User: Which surface of the target does this minibinder cover? The target is 8-oxo-dGTP diphosphatase from a Clostridiales bacterium.

Target: MSEGHGEILVVAALIAGPPHNGLPTWLLTRRSTPGAGYGQWELPGGKVEPGESPADALVRELQEELSITARIGRRRHVLSYKYPARRVILISFEVESEEKTWQLSVHDEARFVTAAEALTLPLLPADFYLFDDLMN

Starting binder: DEKDDFEEFLIEALKKMLEEYMENGKFDPKEKRYYFSSSNEEDMEEFLEKVRKYFGDDAYELIKSYFEDNPDLKIYLIFN

Co-folded model of the target and the binder:
Amino acid sequence: MSEGHGEILVVAALIAGPPHNGLPTWLLTRRSTPGAGYGQWELPGGKVEPGESPADALVRELQEELSITARIGRRRHVLSYKYPARRVILISFEVESEEKTWQLSVHDEARFVTAAEALTLPLLPADFYLFDDLMN
Amino acid sequence: DEKDDFEEFLIEALKKMLEEYMENGKFDPKEKRYYFSSSNEEDMEEFLEKVRKYFGDDAYELIKSYFEDNPDLKIYLIFN
């Protein structure tokens, strides 16, 4: 079946913010870690570790990245995208948080954006397709 | 629970479908692709038939029922 190390599973959060001009907004974060992806914007999230469910991974990543206690809702997207090193399978989830402010650890900015605004930013390539969908 | 098991099964089904497309040479990488949702019947049937092929009739019915209950779910296969 699988020959090993060709794919990774990644989870991402759709955290709604206040509407802007009647349009939904989503929390988007800018990567600040040197290396690949530096300065690019993404939905908060990360890799699923061995032994974790996707939802548990997202709870962990949101605690690590934003210092929030997340309540994981429905999946909105399942996306397979090939990066040069490997294929990523990304699952996006609707997420609710009691916290309304963030303490960032690996990102240097967090912003609520409409999908149209997101598409004007330097997004990680896979995230482009999520926001292209959210435009509709 | 059953929802978590279903999600793992869905992910595994997607991985097997990708493996078939990539390893068997049936997919032209320049012909990207493609998302589908429960509201696109042609794409849904194609996915469900792959599920039946690899996982059998019980899995087919389970995933079909899940998509009927979750009409907003979108699944993307991007080949770049």
């Amino acid at each position: 079946m699988s020959e090993g190390h060709g794919e990774i599973l990644v989870v991402a959060a759709l955290i709604a913010g206040p509407p802007h001009n009647g349009l939904p907004t989503w929390l988007l974060t800018r990567r600040s870690t040197p290396g690949a992806g530096y300065g690019q914007w993404e939905l908060p999230g990360g890799k699923v570790e061995p032994g974790e469910s996707p939802a548990d991974a997202l709870v962990r990543e949101l605690q690590e990245e934003l210092s929030i206690t997340a309540r994981i809702g429905r999946r909105r997207h399942v996306l397979s995208y090939k990066y040069p090193a490997r294929r990523v399978i990304l699952i996006s989830f609707e997420v609710e948080s009691e916290e309304k402010t963030w303490q960032l650890s690996v990102h240097d900015e967090a912003r609520f954006v409409t999908a149209a605004e997101a598409l004007t930013l330097p997004l990680l390539p896979a995230d482009f397709y999520l926001f292209d969908d959210l435009m509709n | 629970d059953e929802k978590d098991d279903f999600e793992e099964f869905l992910i595994e089904a997607l991985k097997k479908m990708l493996e078939e497309y990539m390893e068997n040479g049936k997919f032209d990488p320049k012909e990207k692709r493609y998302y589908f949702s429960s509201s696109n019947e042609e794409d849904m049937e194609e996915f469900l038939e792959k599920v039946r092929k690899y996982f059998g009739d019980d899995a087919y019915e389970l995933i079909k029922s899940y998509f009927e209950d979750n009409p907003d779910l979108k699944i993307y296969l991007i080949f770049n």

Expert: It covers an exposed strand and its surroundings. The binder's second strand pairs with the backbone of target Arg76, Val78 and Ser80, while its first helix lies against neighbouring side chains. All structures and binding outcomes here are computed, not measured.

User: Binder Leu10, in the first helix, grazes target Val78, and Leu77, in the pairing strand, grazes target Ser80. Is binding preserved, improved or reduced following Leu10→Pro/Leu77→Ile?

Expert: Predicted binding is reduced, and no reliable docking emerges. Proline may disrupt the helix, though neither substitution is tested alone.

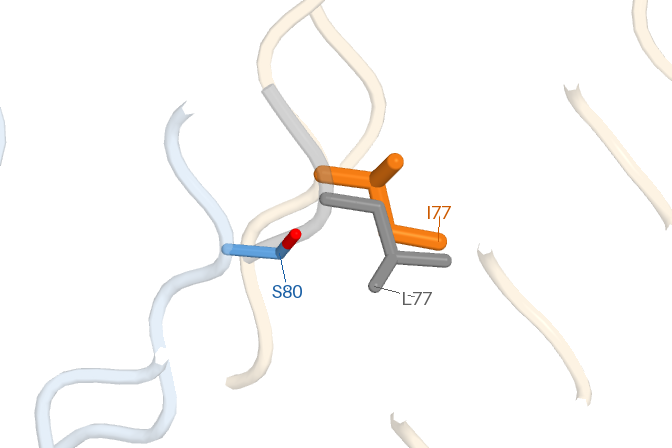
Binder Leu77→Ile beside target Ser80, with the old side chain gray, the new one orange and target residues blue. The close-ups each come from a single predicted structure, whose polar contacts are dashed; only those that persist from model to model count as bonds in the text.

User: Binder Lys15, in the first helix, rests against target Ile89. Does Lys15→Gln compromise binding?

Expert: No, it is predicted to match the starting binder, which remains the working design. Glutamine leans on target Glu7 instead, and a binder loop trades its salt bridge to target Arg74 for a backbone hydrogen bond. The lysine appears dispensable.

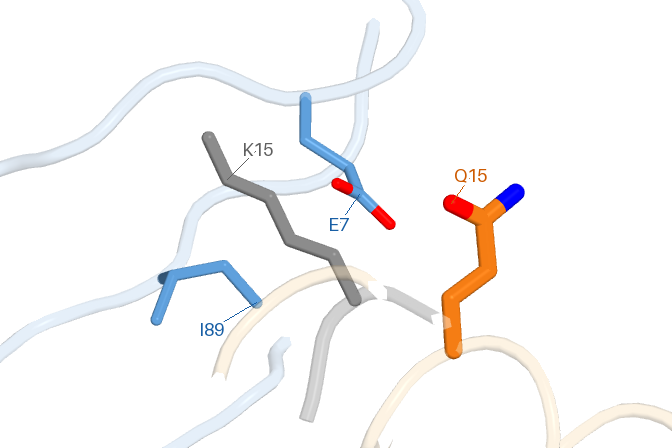
Binder Lys15→Gln with target Glu7 and Ile89.

User: In the same helix, binder Glu7 forms a salt bridge with target Arg75, while binder Glu19 has no lasting contact. With Glu7→Ala/Glu19→Lys, does the binder become less sticky?

Expert: Yes, it is modelled as less sticky, with no dependable placement. Losing the salt bridge is a plausible cause, but the charge reversal could contribute.

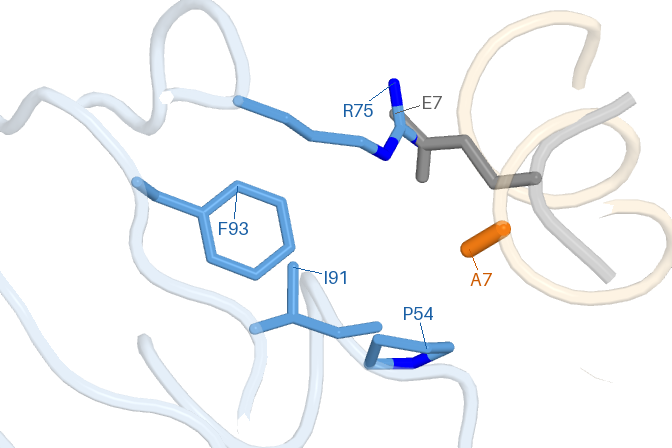
Binder Glu7→Ala with target Pro54, Arg75 and Ile91.

User: Binder Leu18, in the first helix, skims target Ser80 and Arg87. Ile78, in the pairing strand, nestles against target Leu79, Tyr81 and Tyr129. How would Leu18→Met/Ile78→Val fare?

Expert: Likely on par with the working design, so it is not kept. Methionine finds no stable partner, and binder Leu14 loses contact with target Val78. Valine preserves isoleucine's contacts, probably because it too is branched and hydrophobic.

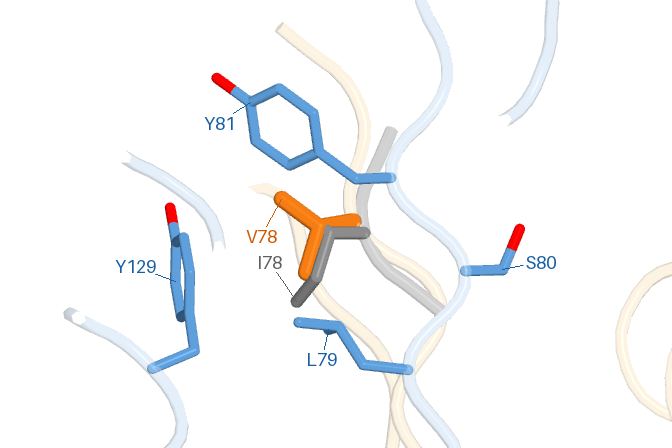
Binder Ile78→Val with target Leu79, Tyr81 and Tyr129.

User: I'm thinking about Leu10→Gln/Ile75→Val. Both binder residues, in helix and strand respectively, only brush target Val78. Worth it?

Expert: Probably not; binding is predicted to fall, and the docking becomes uncertain. Such light contacts explain little, although these hydrophobic residues may support the binder's own fold.

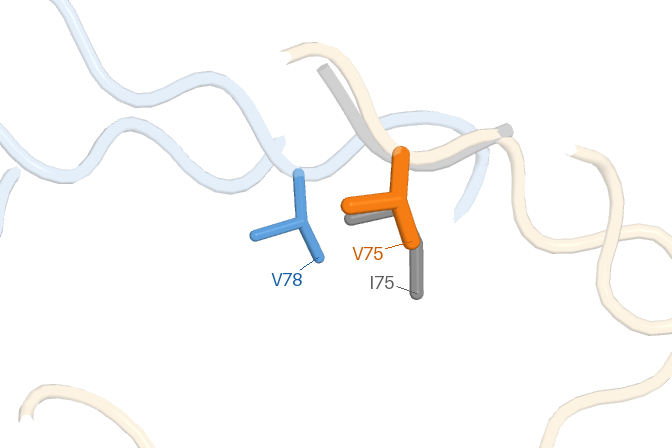
Binder Ile75→Val beside target Val78.

User: Binder Asp1, at the chain's tip, has no regular partner. Binder Tyr76 pairs with the target strand, touches its Leu79 and hydrogen-bonds to its Asp133. Give a verdict on Asp1→Ser/Tyr76→Ile: tighter, looser or the same?

Expert: Tighter, by prediction, and this mutant becomes the working design. Ser1 stays unengaged. Ile76 keeps the backbone pairing and touches both target residues without the side-chain hydrogen bond, while binder Ile78 leaves target Leu79. Isoleucine's preference for strands may help, but this pair alone cannot assign the credit.

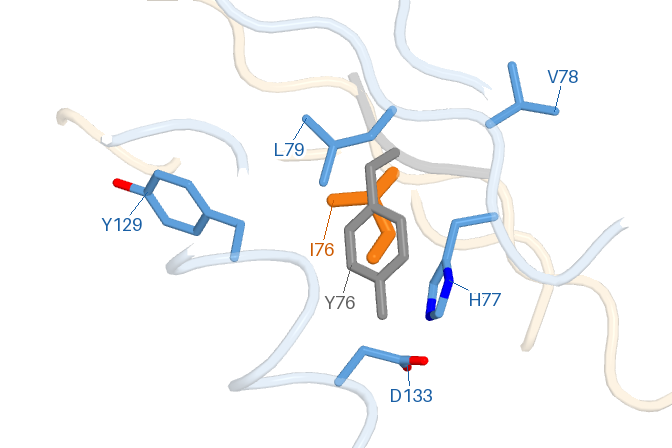
Binder Tyr76→Ile with target Val78, Leu79 and Asp133.

User: Binder Glu7 now touches target Pro54 as well as bridging to Arg75, and binder Leu18 meets target Arg87. Is binding preserved, improved or reduced following Glu7→Ala/Leu18→Ala?

Expert: Reduced, according to the prediction. Ala7 scarcely reaches target Ile91, Ala18 holds nothing, and binder Ile78 loses a backbone hydrogen bond to target Arg87. Both alanines seem too short to engage the arginines.

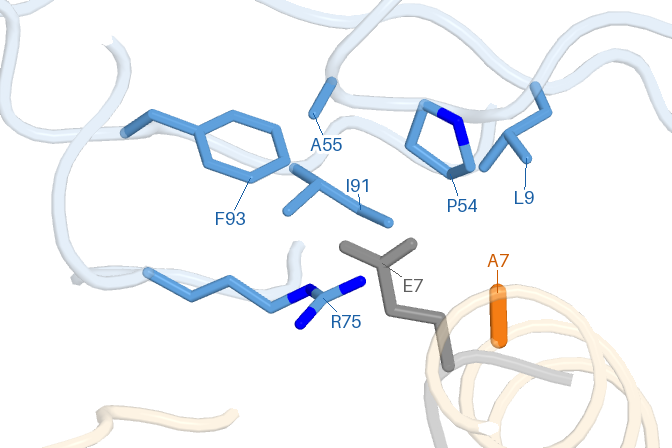
Binder Glu7→Ala with target Leu9, Pro54, Arg75 and Ile91.

User: Does Glu7→Ser/Leu77→Met compromise binding? It replaces the partner of target Arg75 and a strand residue that skims target Ser80.

Expert: Yes, it compromises computed binding. Serine hydrogen-bonds to Arg75, and methionine still only skims Ser80. A neutral hydrogen bond may be a poor replacement for a charge pair.

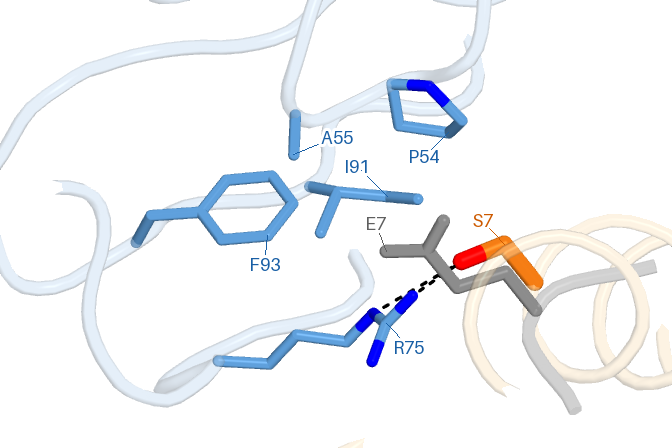
Binder Glu7→Ser with target Pro54, Arg75 and Ile91.

User: Binder Ile76 lies against target Leu79 and Asp133, and binder Glu7 holds target Arg75. With Glu7→Ala/Ile76→Tyr, does the binder become less sticky?

Expert: Yes, far less sticky in the prediction, with no trustworthy bound arrangement. Removing the salt bridge while restoring tyrosine may weaken the helix and strand contacts together.

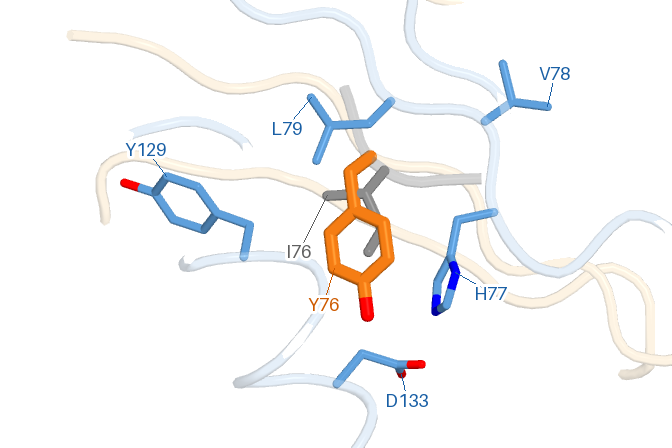
Binder Ile76→Tyr with target Leu79, Tyr129 and Asp133.

User: In the working design, binder Lys15 rests on target Glu7. Were the binder to carry Lys15→Asp, how would it fare?

Expert: Likely worse. Aspartate gains a salt bridge to target Arg87 but sits near the negative target Glu7. The binder also loses its contact with target Pro54 and its backbone hydrogen bond to Arg87. Repulsion and these losses may outweigh the new bridge.

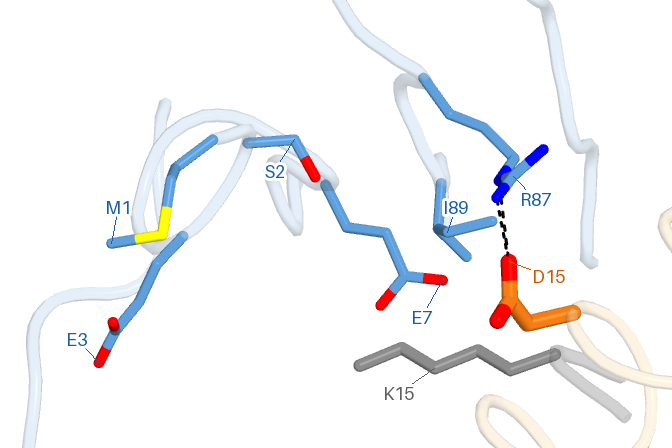
Binder Lys15→Asp with target Glu7, Arg87 and Ile89.

User: Binder Tyr66, in the third helix, hydrogen-bonds to target Arg75, and binder Leu77 brushes target Ser80. Is Tyr66→Trp/Leu77→Asn worth it?

Expert: Probably not; weaker binding is expected. Tryptophan lies against Arg75 without the hydrogen bond, asparagine hardly engages Ser80, and contacts with target Arg87 disappear. Either the missing hydroxyl or asparagine's poor fit to strands could be responsible.

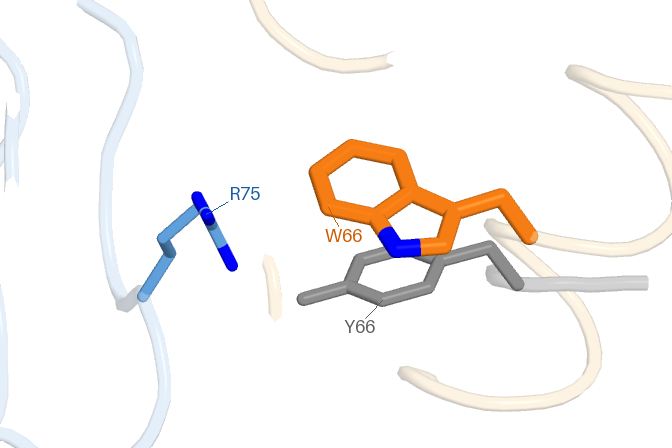
Binder Tyr66→Trp beside target Arg75.

User: Give a verdict on Glu7→Ala alone, where the binder meets target Pro54 and Arg75: tighter, looser or the same?

Expert: Looser, as modelled. Alanine only grazes target Pro54 and Ile91, supporting a role for the salt bridge. The drop was larger when Ile76→Tyr came with it, which suggests that isoleucine is the better residue at binder position 76.

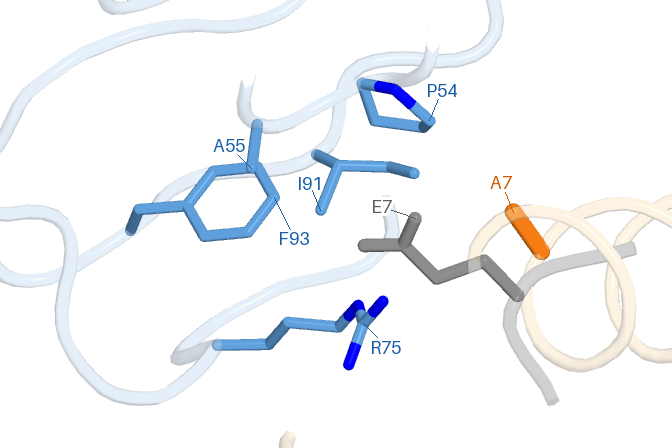
Binder Glu7→Ala with target Pro54, Arg75 and Ile91.

User: Returning to binder Lys15, which touches target Glu7, is binding preserved, improved or reduced following Lys15→Glu?

Expert: Predicted binding is greatly improved, and this becomes the working design. Glu15 forms a salt bridge with target Arg87, and the binder shifts. Its own Glu7 moves onto target Val78 and Ile91 while keeping the Arg75 bridge, its Ile11 leaves target Leu9, and its Glu8 approaches the like-charged target Glu7. Aspartate also reached Arg87, so charge alone is not the explanation. Glutamate's extra length may allow the bridge in a more favorable arrangement.

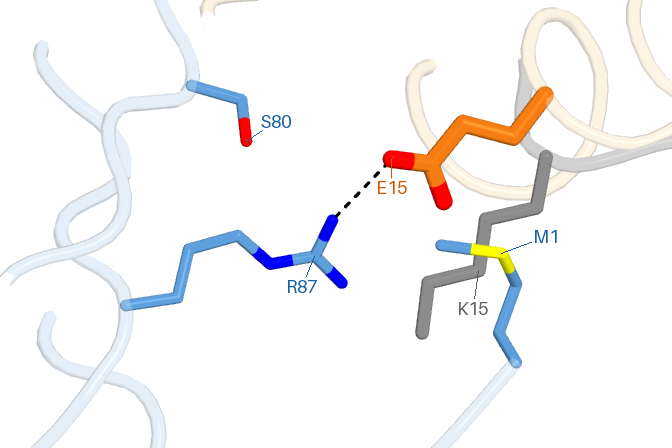
Binder Lys15→Glu with target Ser80 and Arg87, the old binder laid onto the new pose.

User: Binder Ile11, in the first helix, now contacts target Val78 and Ser80. Binder Leu73, in a loop, lies along target Arg75 through Val78. Does Ile11→Asp/Leu73→Gln compromise binding?

Expert: Yes, severely in the prediction, and no convincing complex forms. Polar replacements probably suit the hydrophobic patch around Val78 poorly, though their separate effects are unknown.

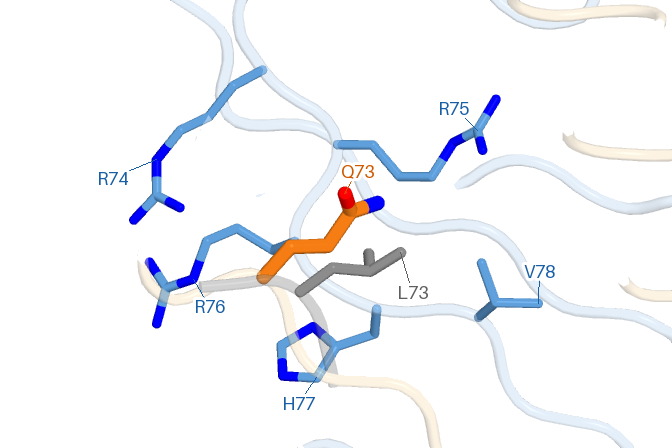
Binder Leu73→Gln with target Arg74 through Val78.

User: Binder Lys3, in the opening loop, has no persistent target contact. With Lys3→Glu, does the binder become less sticky?

Expert: Yes, it is expected to be less sticky. Glutamate finds no partner either, and the distant binder Asn80 loses its hydrogen bond to target Lys82. The local contacts do not explain this result.

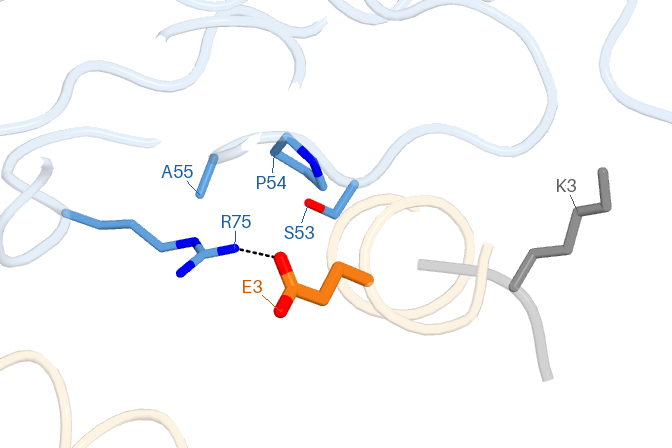
Binder Lys3→Glu with target Ser53, Pro54 and Arg75, the old binder laid onto the new pose.

User: In the working design, that terminal Asn80 bonds to the backbone of target Lys82. How would Asn80→Glu fare?

Expert: Likely far worse. Glutamate instead rests against target Tyr81 and hydrogen-bonds to it. The shorter, neutral amide may suit the backbone better, since it can donate a hydrogen bond as well as accept one.

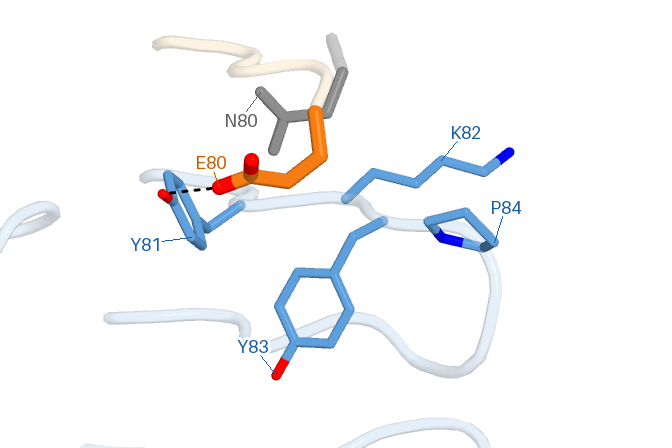
Binder Asn80→Glu with target Tyr81 and Lys82.

User: I'm thinking about Glu15→Trp, at the binder's salt bridge to target Arg87. Worth it?

Expert: Probably not; binding is predicted to fall sharply. Tryptophan makes only glancing contact with target Glu7 and Arg87, although binder Ile76 regains target Asp133. Bulk apparently cannot replace a well-placed charge.

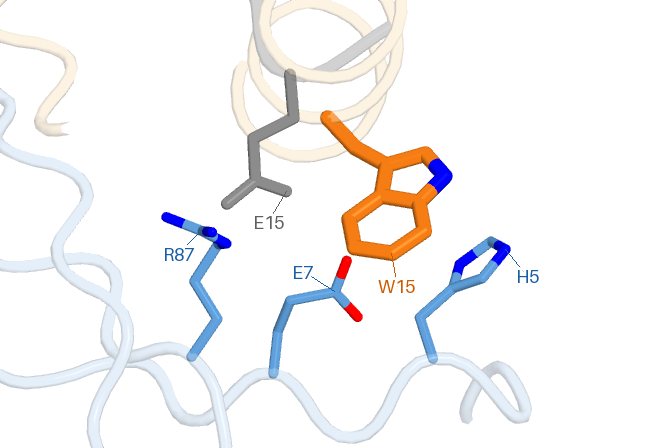
Binder Glu15→Trp with target Glu7 and Arg87, the old binder laid onto the new pose.

User: Binder Glu7 bridges to target Arg75 and lies on Val78 and Ile91, while Leu14 in the same helix has no steady partner. Your verdict on Glu7→Ala/Leu14→Ala: tighter, looser or the same?

Expert: Looser, by prediction. Ala7 keeps only target Ile91, and binder Tyr35 gains a hydrogen bond to target Asp133. The lost bridge fits the earlier pattern, though trimming Leu14 may also matter.

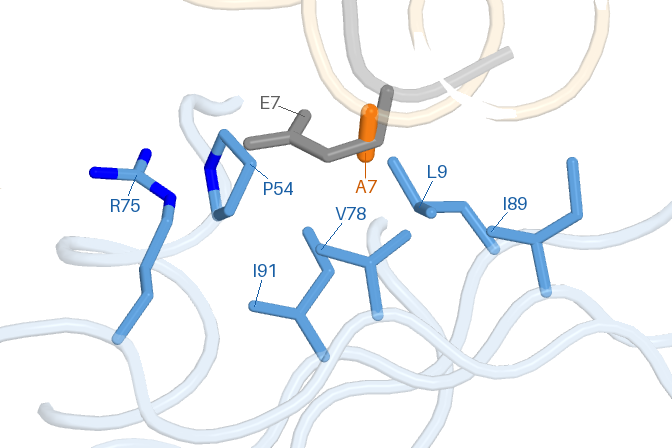
Binder Glu7→Ala with target Arg75, Val78 and Ile91.

User: Which design comes out best, and what does this target want from a binder?

Expert: The best carries Asp1→Ser/Lys15→Glu/Tyr76→Ile. It is predicted to bind far better than the starting binder, with a confidently modelled interface.

Final binder: SEKDDFEEFLIEALEKMLEEYMENGKFDPKEKRYYFSSSNEEDMEEFLEKVRKYFGDDAYELIKSYFEDNPDLKIILIFN

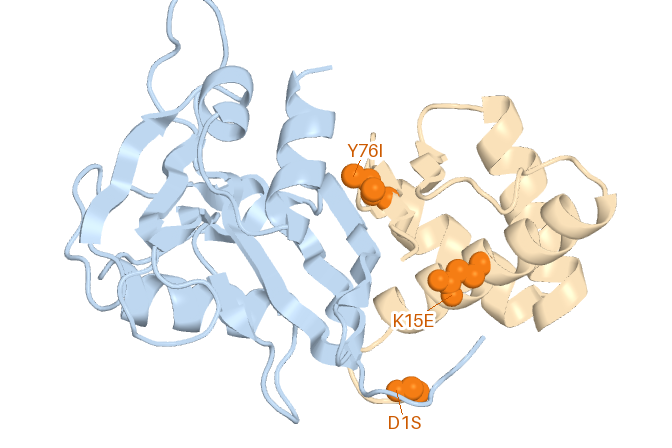
The whole final complex, with the target pale blue, the binder pale orange and side chains that differ from the start as orange spheres.

The predictions favor a strand in which binder Lys74, Ile76 and Ile78 pair with the backbone of target Arg76, Val78 and Ser80. Branched hydrophobic side chains suit binder positions 76 and 78, with valine apparently tolerated at 78. Binder Ile11 and Leu73 supply hydrophobic cover for target Val78.

Around that centre, they favor glutamates at binder positions 7 and 15, reaching target Arg75 and Arg87. They also favor keeping binder Tyr66 and Asn80, which hydrogen-bond to target Arg75 and the Lys82 backbone.

In the binder, they argue against alanine at 7, aspartate or tryptophan at 15, and glutamate at 3 or 80. On the weaker evidence of paired substitutions, they also disfavor serine at 7, proline or glutamine at 10, and polar replacements at 11 and 73.